# Editing a minibinder against a beta/gamma crystallin

The target is a beta/gamma crystallin from Burkholderiales.

Target sequence: MYIHRALLCAALLASSSYAADTYVSKDEFDRIIATPFKVTNIKSGLVVEIHLKADGYATASQGYNDVGPWRRQGDNGYCVRWNKRRLEDRCVSFVKQDGKYAVTEPNGEVAWWLESAQ

Starting minibinder: DDDLLQITAKFQDGDVKIEVDVVYNVKDETYDVKVKVEEDGKELKVDMKLDKKEKVTEMKVKASSPEMTLEKYEPLIELYVDLVLNVVDNPP

A model of the two together, with the target as the first chain:
Amino acid sequence: MYIHRALLCAALLASSSYAADTYVSKDEFDRIIATPFKVTNIKSGLVVEIHLKADGYATASQGYNDVGPWRRQGDNGYCVRWNKRRLEDRCVSFVKQDGKYAVTEPNGEVAWWLESAQ
Amino acid sequence: DDDLLQITAKFQDGDVKIEVDVVYNVKDETYDVKVKVEEDGKELKVDMKLDKKEKVTEMKVKASSPEMTLEKYEPLIELYVDLVLNVVDNPP
Repeated sequence: MYIHRALLCAALLASSSYAADTYVSKDEFDRIIATPFKVTNIKSGLVVEIHLKADGYATASQGYNDVGPWRRQGDNGYCVRWNKRRLEDRCVSFVKQDGKYAVTEPNGEVAWWLESAQ
Repeated sequence: DDDLLQITAKFQDGDVKIEVDVVYNVKDETYDVKVKVEEDGKELKVDMKLDKKEKVTEMKVKASSPEMTLEKYEPLIELYVDLVLNVVDNPP
């Protein structure tokens, strides 16, 4: 049983070359991760709370329970090796477009919304 | 349990309520998937086991009445199970 859906998106490129700085600043990133923050899966609506702790471990809770070591990835992202997903590091960056926050992968894919911190 | 990742999600699709519970075994890389479909006070339960490639290896179906069939709800079950499996494949 094969359960994939394909999405085709038409994109207007007229203003997108530098229409907006898509990555959050280091100050914004630091502010968001200073306390636990929530992400919402775009497809399912599942909400997960993430805490990137100073002791070097990240936790996920509420809709998903896991723990793993984390590290900064540049000024606006992080990598976590979730213990229950031991295959590889999960690396993401925080982006902001048109007042909406999201978490993007290195390939540009967005699977999770980030709850706005203002 | 340190070896089990559990995700439960509830969906409403019109008058149909769907609950999906996925338990991923980290060591075996296998899935136990339980789906409950409810419509008009009637229910269909589908228990599945998936291998590491997300292929169904076992399936058990139980219905509260004859009209609650796997064939009737299979497209919805596929859709919502895929949404929950996507969380396992794309962790936060």

All structures and binding outcomes here come from computational prediction, not from measurement.

## 1. Leucine in place of Pro91

With the starting design as the reference, leucine in place of binder Pro91 raises predicted affinity. In the binder's C-terminal tail, proline rests against target Tyr64, Trp82, Arg85 and Arg90. Leucine keeps the aromatic contacts, reaches target Val48 and adds a backbone hydrogen bond to Trp82. A longer hydrophobic side chain on a freer backbone probably suits this patch. This variant becomes the reference.

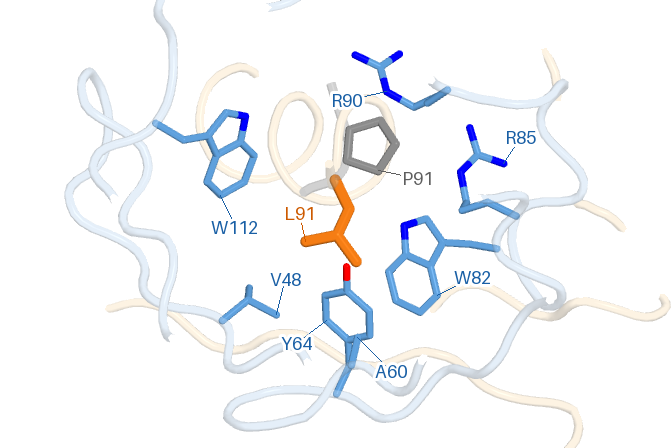
Leucine (orange) in place of binder Pro91 (gray), with target residues in blue, including Val48, Tyr64 and Trp82. In every panel, a dashed line is a polar contact in that particular model; the text counts only contacts that most of the models share.

## 2. Glutamine in place of Asp89

The variant with glutamine in place of binder Asp89 is modelled as a weaker binder. The aspartate, on the helix, forms a salt bridge with target Arg85, whereas neutral glutamine only grazes target Arg85 and Arg90. Binder Asn90 also loses its hydrogen bond to Arg90. The missing charge pair is the likely cost, and Asp89 stays.

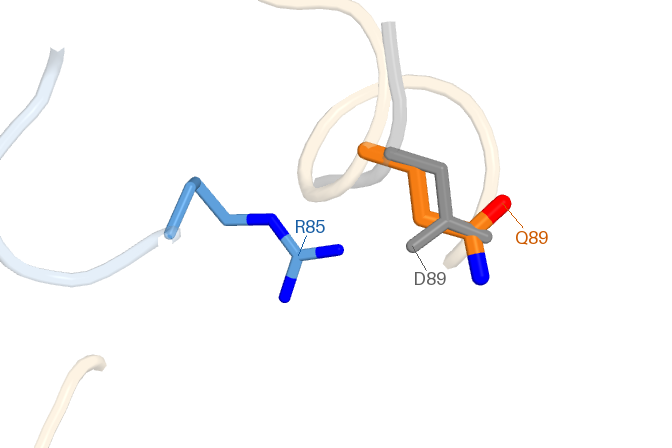
Glutamine in place of binder Asp89 beside target Arg85, with the old binder laid onto the new pose.

## 3. Edits at Gln6, Leu83 and Val88

With asparagine in place of binder Gln6, glutamate in place of Leu83 and glutamine in place of Val88, predicted affinity is far lower. In the reference, Gln6 on the first strand only brushes target Gly63 and Tyr64. On the helix, Leu83 lies against target Lys43 and Ser44, and binder Val88 against target Arg85. The variant has no reliable placement. Making the helix contacts polar is a plausible cause, but the edits cannot be separated here, and none is kept.

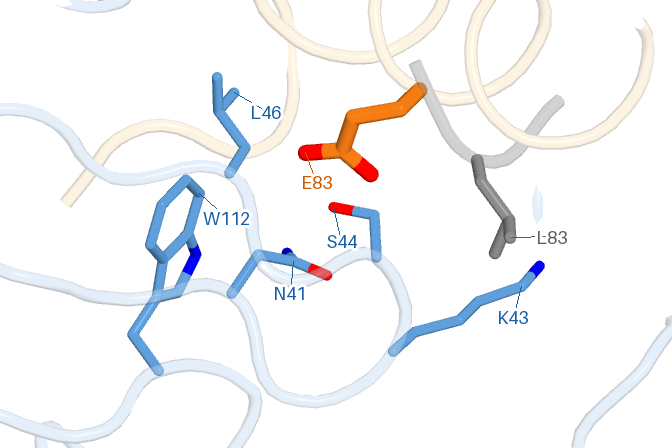
Glutamate in place of binder Leu83, with target Asn41, Lys43, Ser44, Leu46 and Trp112.

## 4. Isoleucine in place of Pro92

Predicted binding with isoleucine in place of binder Pro92 is far worse than that of the reference. The terminal proline nestles among target Val39, Ile50, Val92 and Trp112, and its backbone hydrogen bonds to target Tyr78 and Trp82. Isoleucine yields no trustworthy complex, suggesting that hydrophobicity cannot replace the ring's shape and rigidity. Pro92 stays.

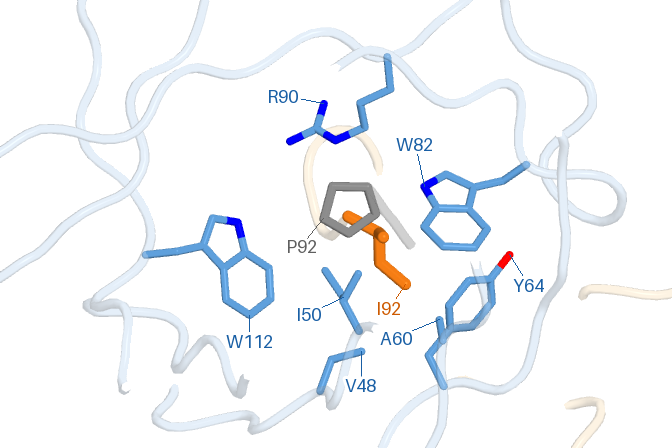
Isoleucine in place of binder Pro92, with target residues including Ile50, Trp82 and Trp112.

## 5. Glutamine in place of Val88

The variant with glutamine in place of binder Val88 is likely to bind far less avidly than the reference. Valine sits against target Arg85, perhaps using the nonpolar part of that side chain, while the glutamine variant cannot be placed with confidence. This edit alone could account for variant 3, though that does not clear the other edits there. It is dropped.

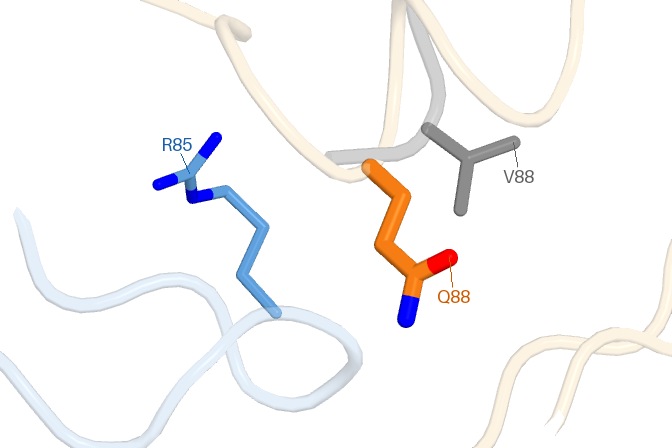
Glutamine in place of binder Val88, with target Arg85.

## 6. Phenylalanine in place of Leu83

With phenylalanine in place of binder Leu83, binding is expected to decrease sharply relative to the reference. Leucine meets the target loop at Lys43 and Ser44, and no convincing complex emerges with phenylalanine. Both are hydrophobic, so the broad, stiff ring may simply fit poorly. Leu83 stays.

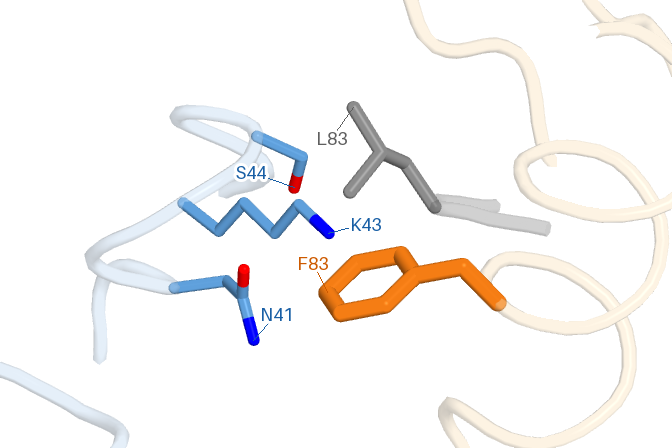
Phenylalanine in place of binder Leu83, with target Asn41, Lys43 and Ser44.

## 7. Valine in place of Leu83

Against the reference, valine in place of binder Leu83 greatly lowers predicted affinity. The binder's position is again uncertain. Valine is shorter and less comfortable in a helix, so it may fail to reach target Lys43 and Ser44. With larger and smaller side chains both faring badly, the site appears to need leucine's shape, and leucine is retained.

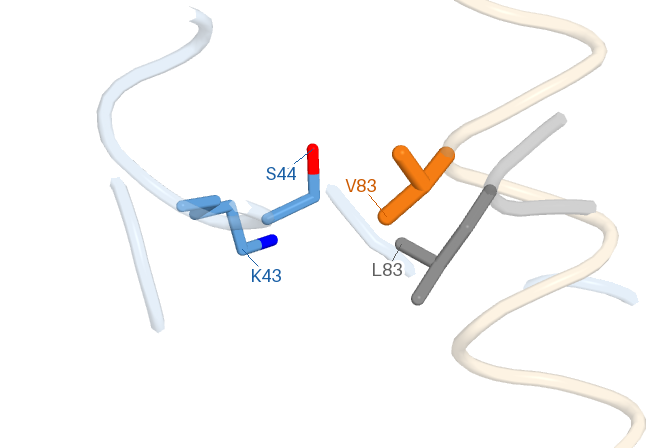
Valine in place of binder Leu83, with target Lys43 and Ser44.

## 8. Arginine in place of Tyr31

The variant with arginine in place of binder Tyr31 behaves as a compromised binder in the prediction. Tyrosine, on the third strand, hydrogen bonds to target Arg85. Arginine puts a like charge there, and repulsion probably outweighs a new hydrogen bond from binder Tyr24 to Arg85. Binder Val87 and Asn90 also lose contact with target Asn41 and Arg90, respectively. Tyr31 stays.

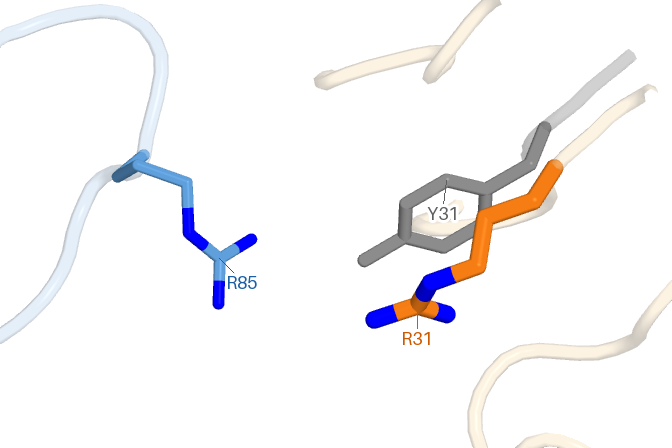
Arginine in place of binder Tyr31, with target Arg85.

## 9. Edits at Phe11, Leu83 and Val84

With asparagine in place of binder Phe11 and aspartate in place of both Leu83 and Val84, computed affinity is far lower. In the reference, Leu83 leans on target Lys43 and Ser44, while binder Phe11 and Val84 skim target Ser44 and Leu46, respectively. No dependable complex results. Stripping hydrophobic groups from the first strand and helix could disturb the interface or the fold, but no single edit can be blamed. All are dropped.

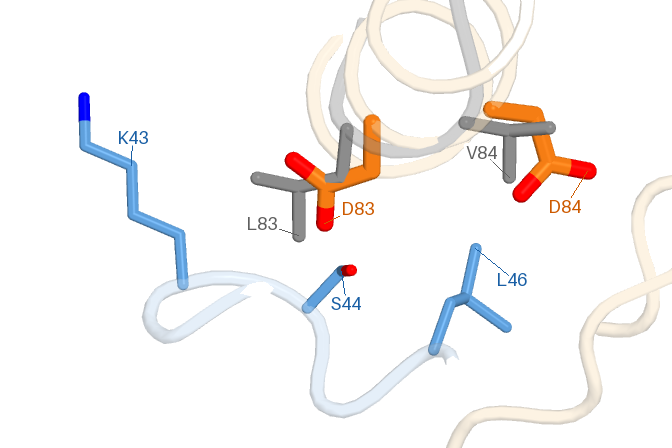
Aspartate in place of binder Leu83 and Val84, laid onto the earlier design's pose, with target Lys43, Ser44 and Leu46.

## 10. Edits at Asp3, Val26 and Glu71

With asparagine in place of binder Asp3, serine in place of Val26 and lysine in place of Glu71, modelled binding is worse than that of the reference. Positions 3 and 71 make no lasting target contact before or after. Val26, in a loop, presses against target Lys84 and Arg86, which serine hardly reaches. The binder's tail also loses hydrogen bonds to target Trp82 and Arg90. Reduced loop packing may contribute, though it is not tested alone. The reference stands.

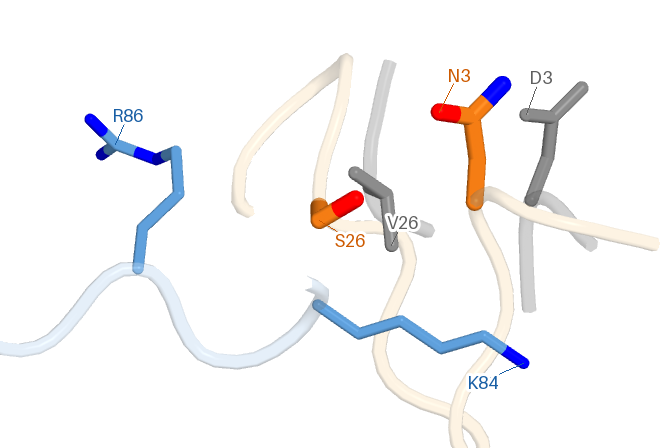
Serine in place of binder Val26 and asparagine in place of Asp3, with target Lys84 and Arg86.

## 11. Edits at Asp3, Asn86 and Val88

Relative to the reference, asparagine in place of binder Asp3, aspartate in place of Asn86 and isoleucine in place of Val88 together raise predicted affinity. Position 3 stays off the interface. On the helix, position 86 trades a hydrogen bond to target Asn41 for a glancing contact, while isoleucine keeps valine's packing against target Arg85. Extra nonpolar surface or negative charge near a basic region might help, but the contacts do not settle it. All three edits enter the reference.

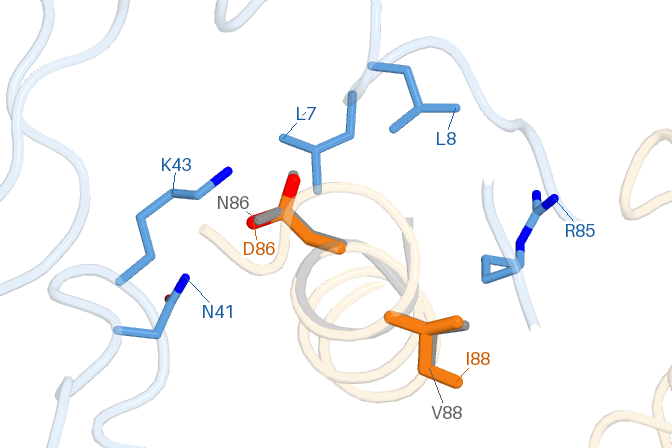
Isoleucine in place of binder Val88 and aspartate in place of Asn86, with target residues including Asn41, Lys43 and Arg85, and the old binder laid onto the new pose.

## 12. Aspartate in place of Asn25

With aspartate in place of binder Asn25, binding is expected to stay about level with the reference. Neither side chain at this second-strand position engages the target consistently, which may be why the charge matters little. Binder Ile88 gains contact with target Tyr64 without evident benefit. The edit is not carried forward.

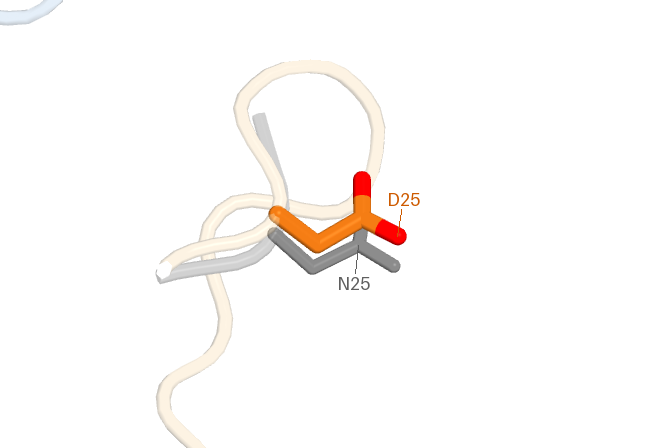
Aspartate in place of binder Asn25, with no target residue close enough to draw.

## 13. Isoleucine in place of Leu91

With the reference as the baseline, isoleucine in place of binder Leu91 lowers computed affinity. Isoleucine keeps target Val48, Tyr64 and Trp82 as neighbours, adds Trp112, and makes backbone hydrogen bonds to target Trp82 and Arg90. Elsewhere, however, binder Ala9 and Val87 both lose touch with target Leu46. Branching closer to the backbone may shift the binder at the expense of that packing. Leu91 stays.

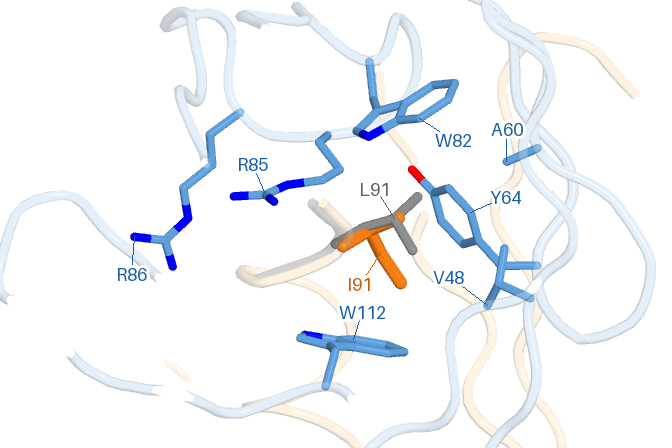
Isoleucine in place of binder Leu91, with target residues including Val48, Tyr64, Trp82 and Trp112.

## 14. Asparagine in place of Thr8

The variant with asparagine in place of binder Thr8 is predicted to be a poorer binder. Neither residue holds a steady contact with the target, so the contacts do not explain this. Threonine favors beta structure more than asparagine does, and may steady the first strand. Thr8 stays.

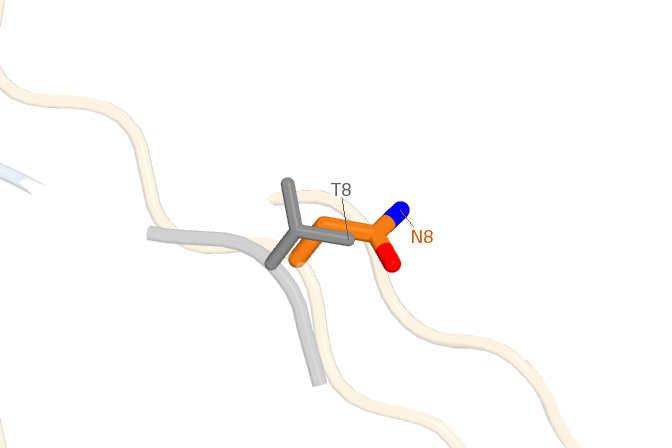
Asparagine in place of binder Thr8, with no target residue near enough to show.

## 15. Edits at Met59, Leu83 and Asp89

With isoleucine in place of binder Met59, glutamate in place of Leu83 and arginine in place of Asp89, modelled affinity is far lower. Position 59, on the fifth strand, stays clear of the target. Glutamate keeps target Ser44 but loses the packing against Lys43, and arginine gives up the salt bridge to target Arg85. Both losses fit earlier results at these positions, although their shares are unknown. None of the edits is kept.

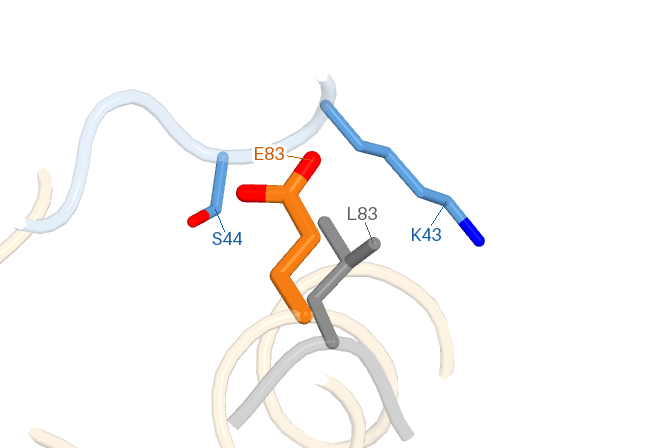
Glutamate in place of binder Leu83, with target Lys43 and Ser44.

## 16. Edits at Val56, Glu74 and Pro92

With leucine in place of binder Val56, arginine in place of Glu74 and alanine in place of Pro92, predicted binding is far worse than that of the reference. Loop position 56 and helix position 74 have no persistent target contact in either design. Alanine still touches target Val39 and Trp112, but loses proline's contact with target Val92 and its backbone hydrogen bond to target Tyr78. Variant 4 makes the proline edit a reasonable suspect, without isolating it. The reference is unchanged.

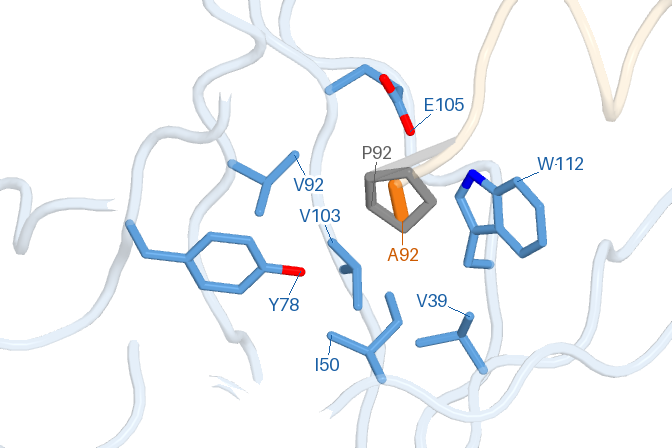
Alanine in place of binder Pro92, with target residues including Val39, Tyr78, Val92 and Trp112.

## 17. Isoleucine in place of Ala9

The variant with isoleucine in place of binder Ala9 is predicted to bind far more avidly than the reference. Both residues meet target Leu46 from the first strand, but isoleucine offers more hydrophobic surface and prefers beta structure, either of which could help. Binder Val26 gains packing against target Arg85 and Arg86, and binder Leu91 against Arg85. Some contacts go, including binder Val87 with target Leu46 and the hydrogen bond from binder Tyr31 to target Arg85. This variant becomes the reference.

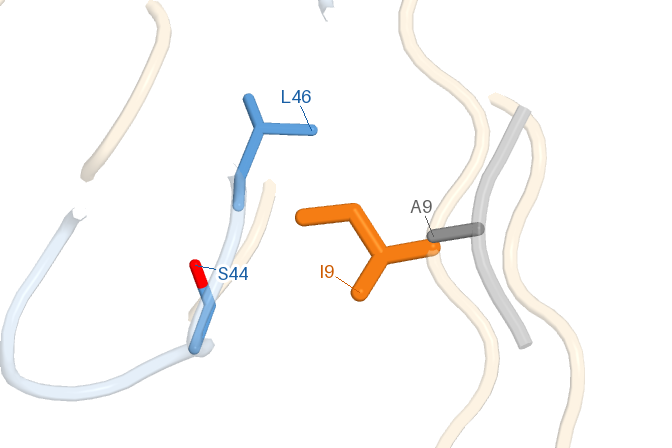
Isoleucine in place of binder Ala9, with target Ser44 and Leu46.

## 18. Tyrosine in place of Ile88

With tyrosine in place of binder Ile88, binding is expected to fall steeply relative to the reference. Tyrosine still lies against target Arg85 and reaches target Tyr64, but the backbone hydrogen bond to Arg85 disappears. Binder Val26 and Leu91 also lose their hold on that arginine. The bulky ring probably disrupts the close fit around it, and Ile88 stays.

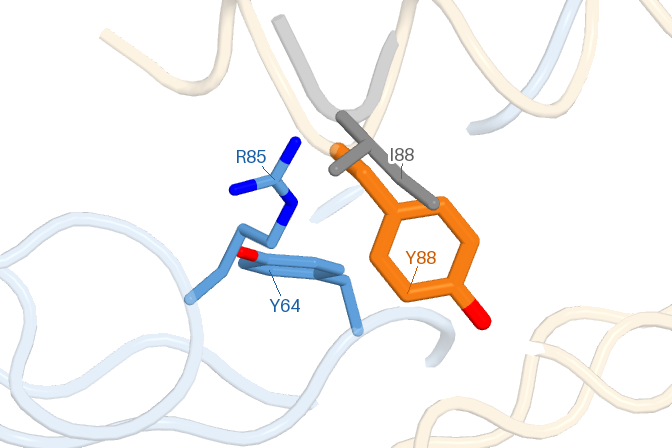
Tyrosine in place of binder Ile88, with target Tyr64 and Arg85.

## What this target wants from a binder

The best design is variant 17, predicted to bind far better than the start. It carries Asn3, Ile9, Asp86, Ile88 and Leu91.

Final sequence: DDNLLQITIKFQDGDVKIEVDVVYNVKDETYDVKVKVEEDGKELKVDMKLDKKEKVTEMKVKASSPEMTLEKYEPLIELYVDLVLDVIDNLP

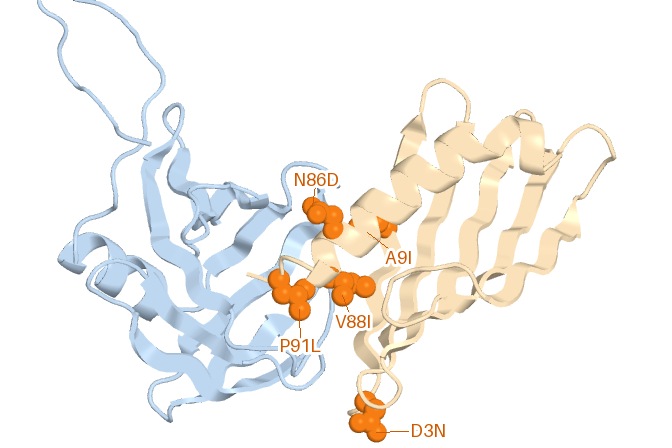
The final complex, with the target pale blue, the binder pale orange and side chains that differ from the start as orange spheres.

The predictions favor hydrophobic side chains of particular shapes. In the binder's tail, that means Leu91 against target Tyr64 and Trp82, and binder Pro92 against target Val39, Ile50 and Trp112. On the first strand, Ile9 against target Leu46 gives the largest predicted gain. On the helix, leucine at 83, beside target Lys43, fares better than every alternative tried.

Target Arg85 is the other focus. The predictions favor surrounding it with a negative charge at binder position 89 and a branched aliphatic side chain at 88, with binder Val26 packing along the same basic loop.

They disfavor positive charge near target Arg85, glutamine or tyrosine at binder position 88, and replacing binder Leu83 or Pro92. Even mild edits deserve caution, since isoleucine at binder position 91 and asparagine at the noncontacting position 8 both lower predicted affinity.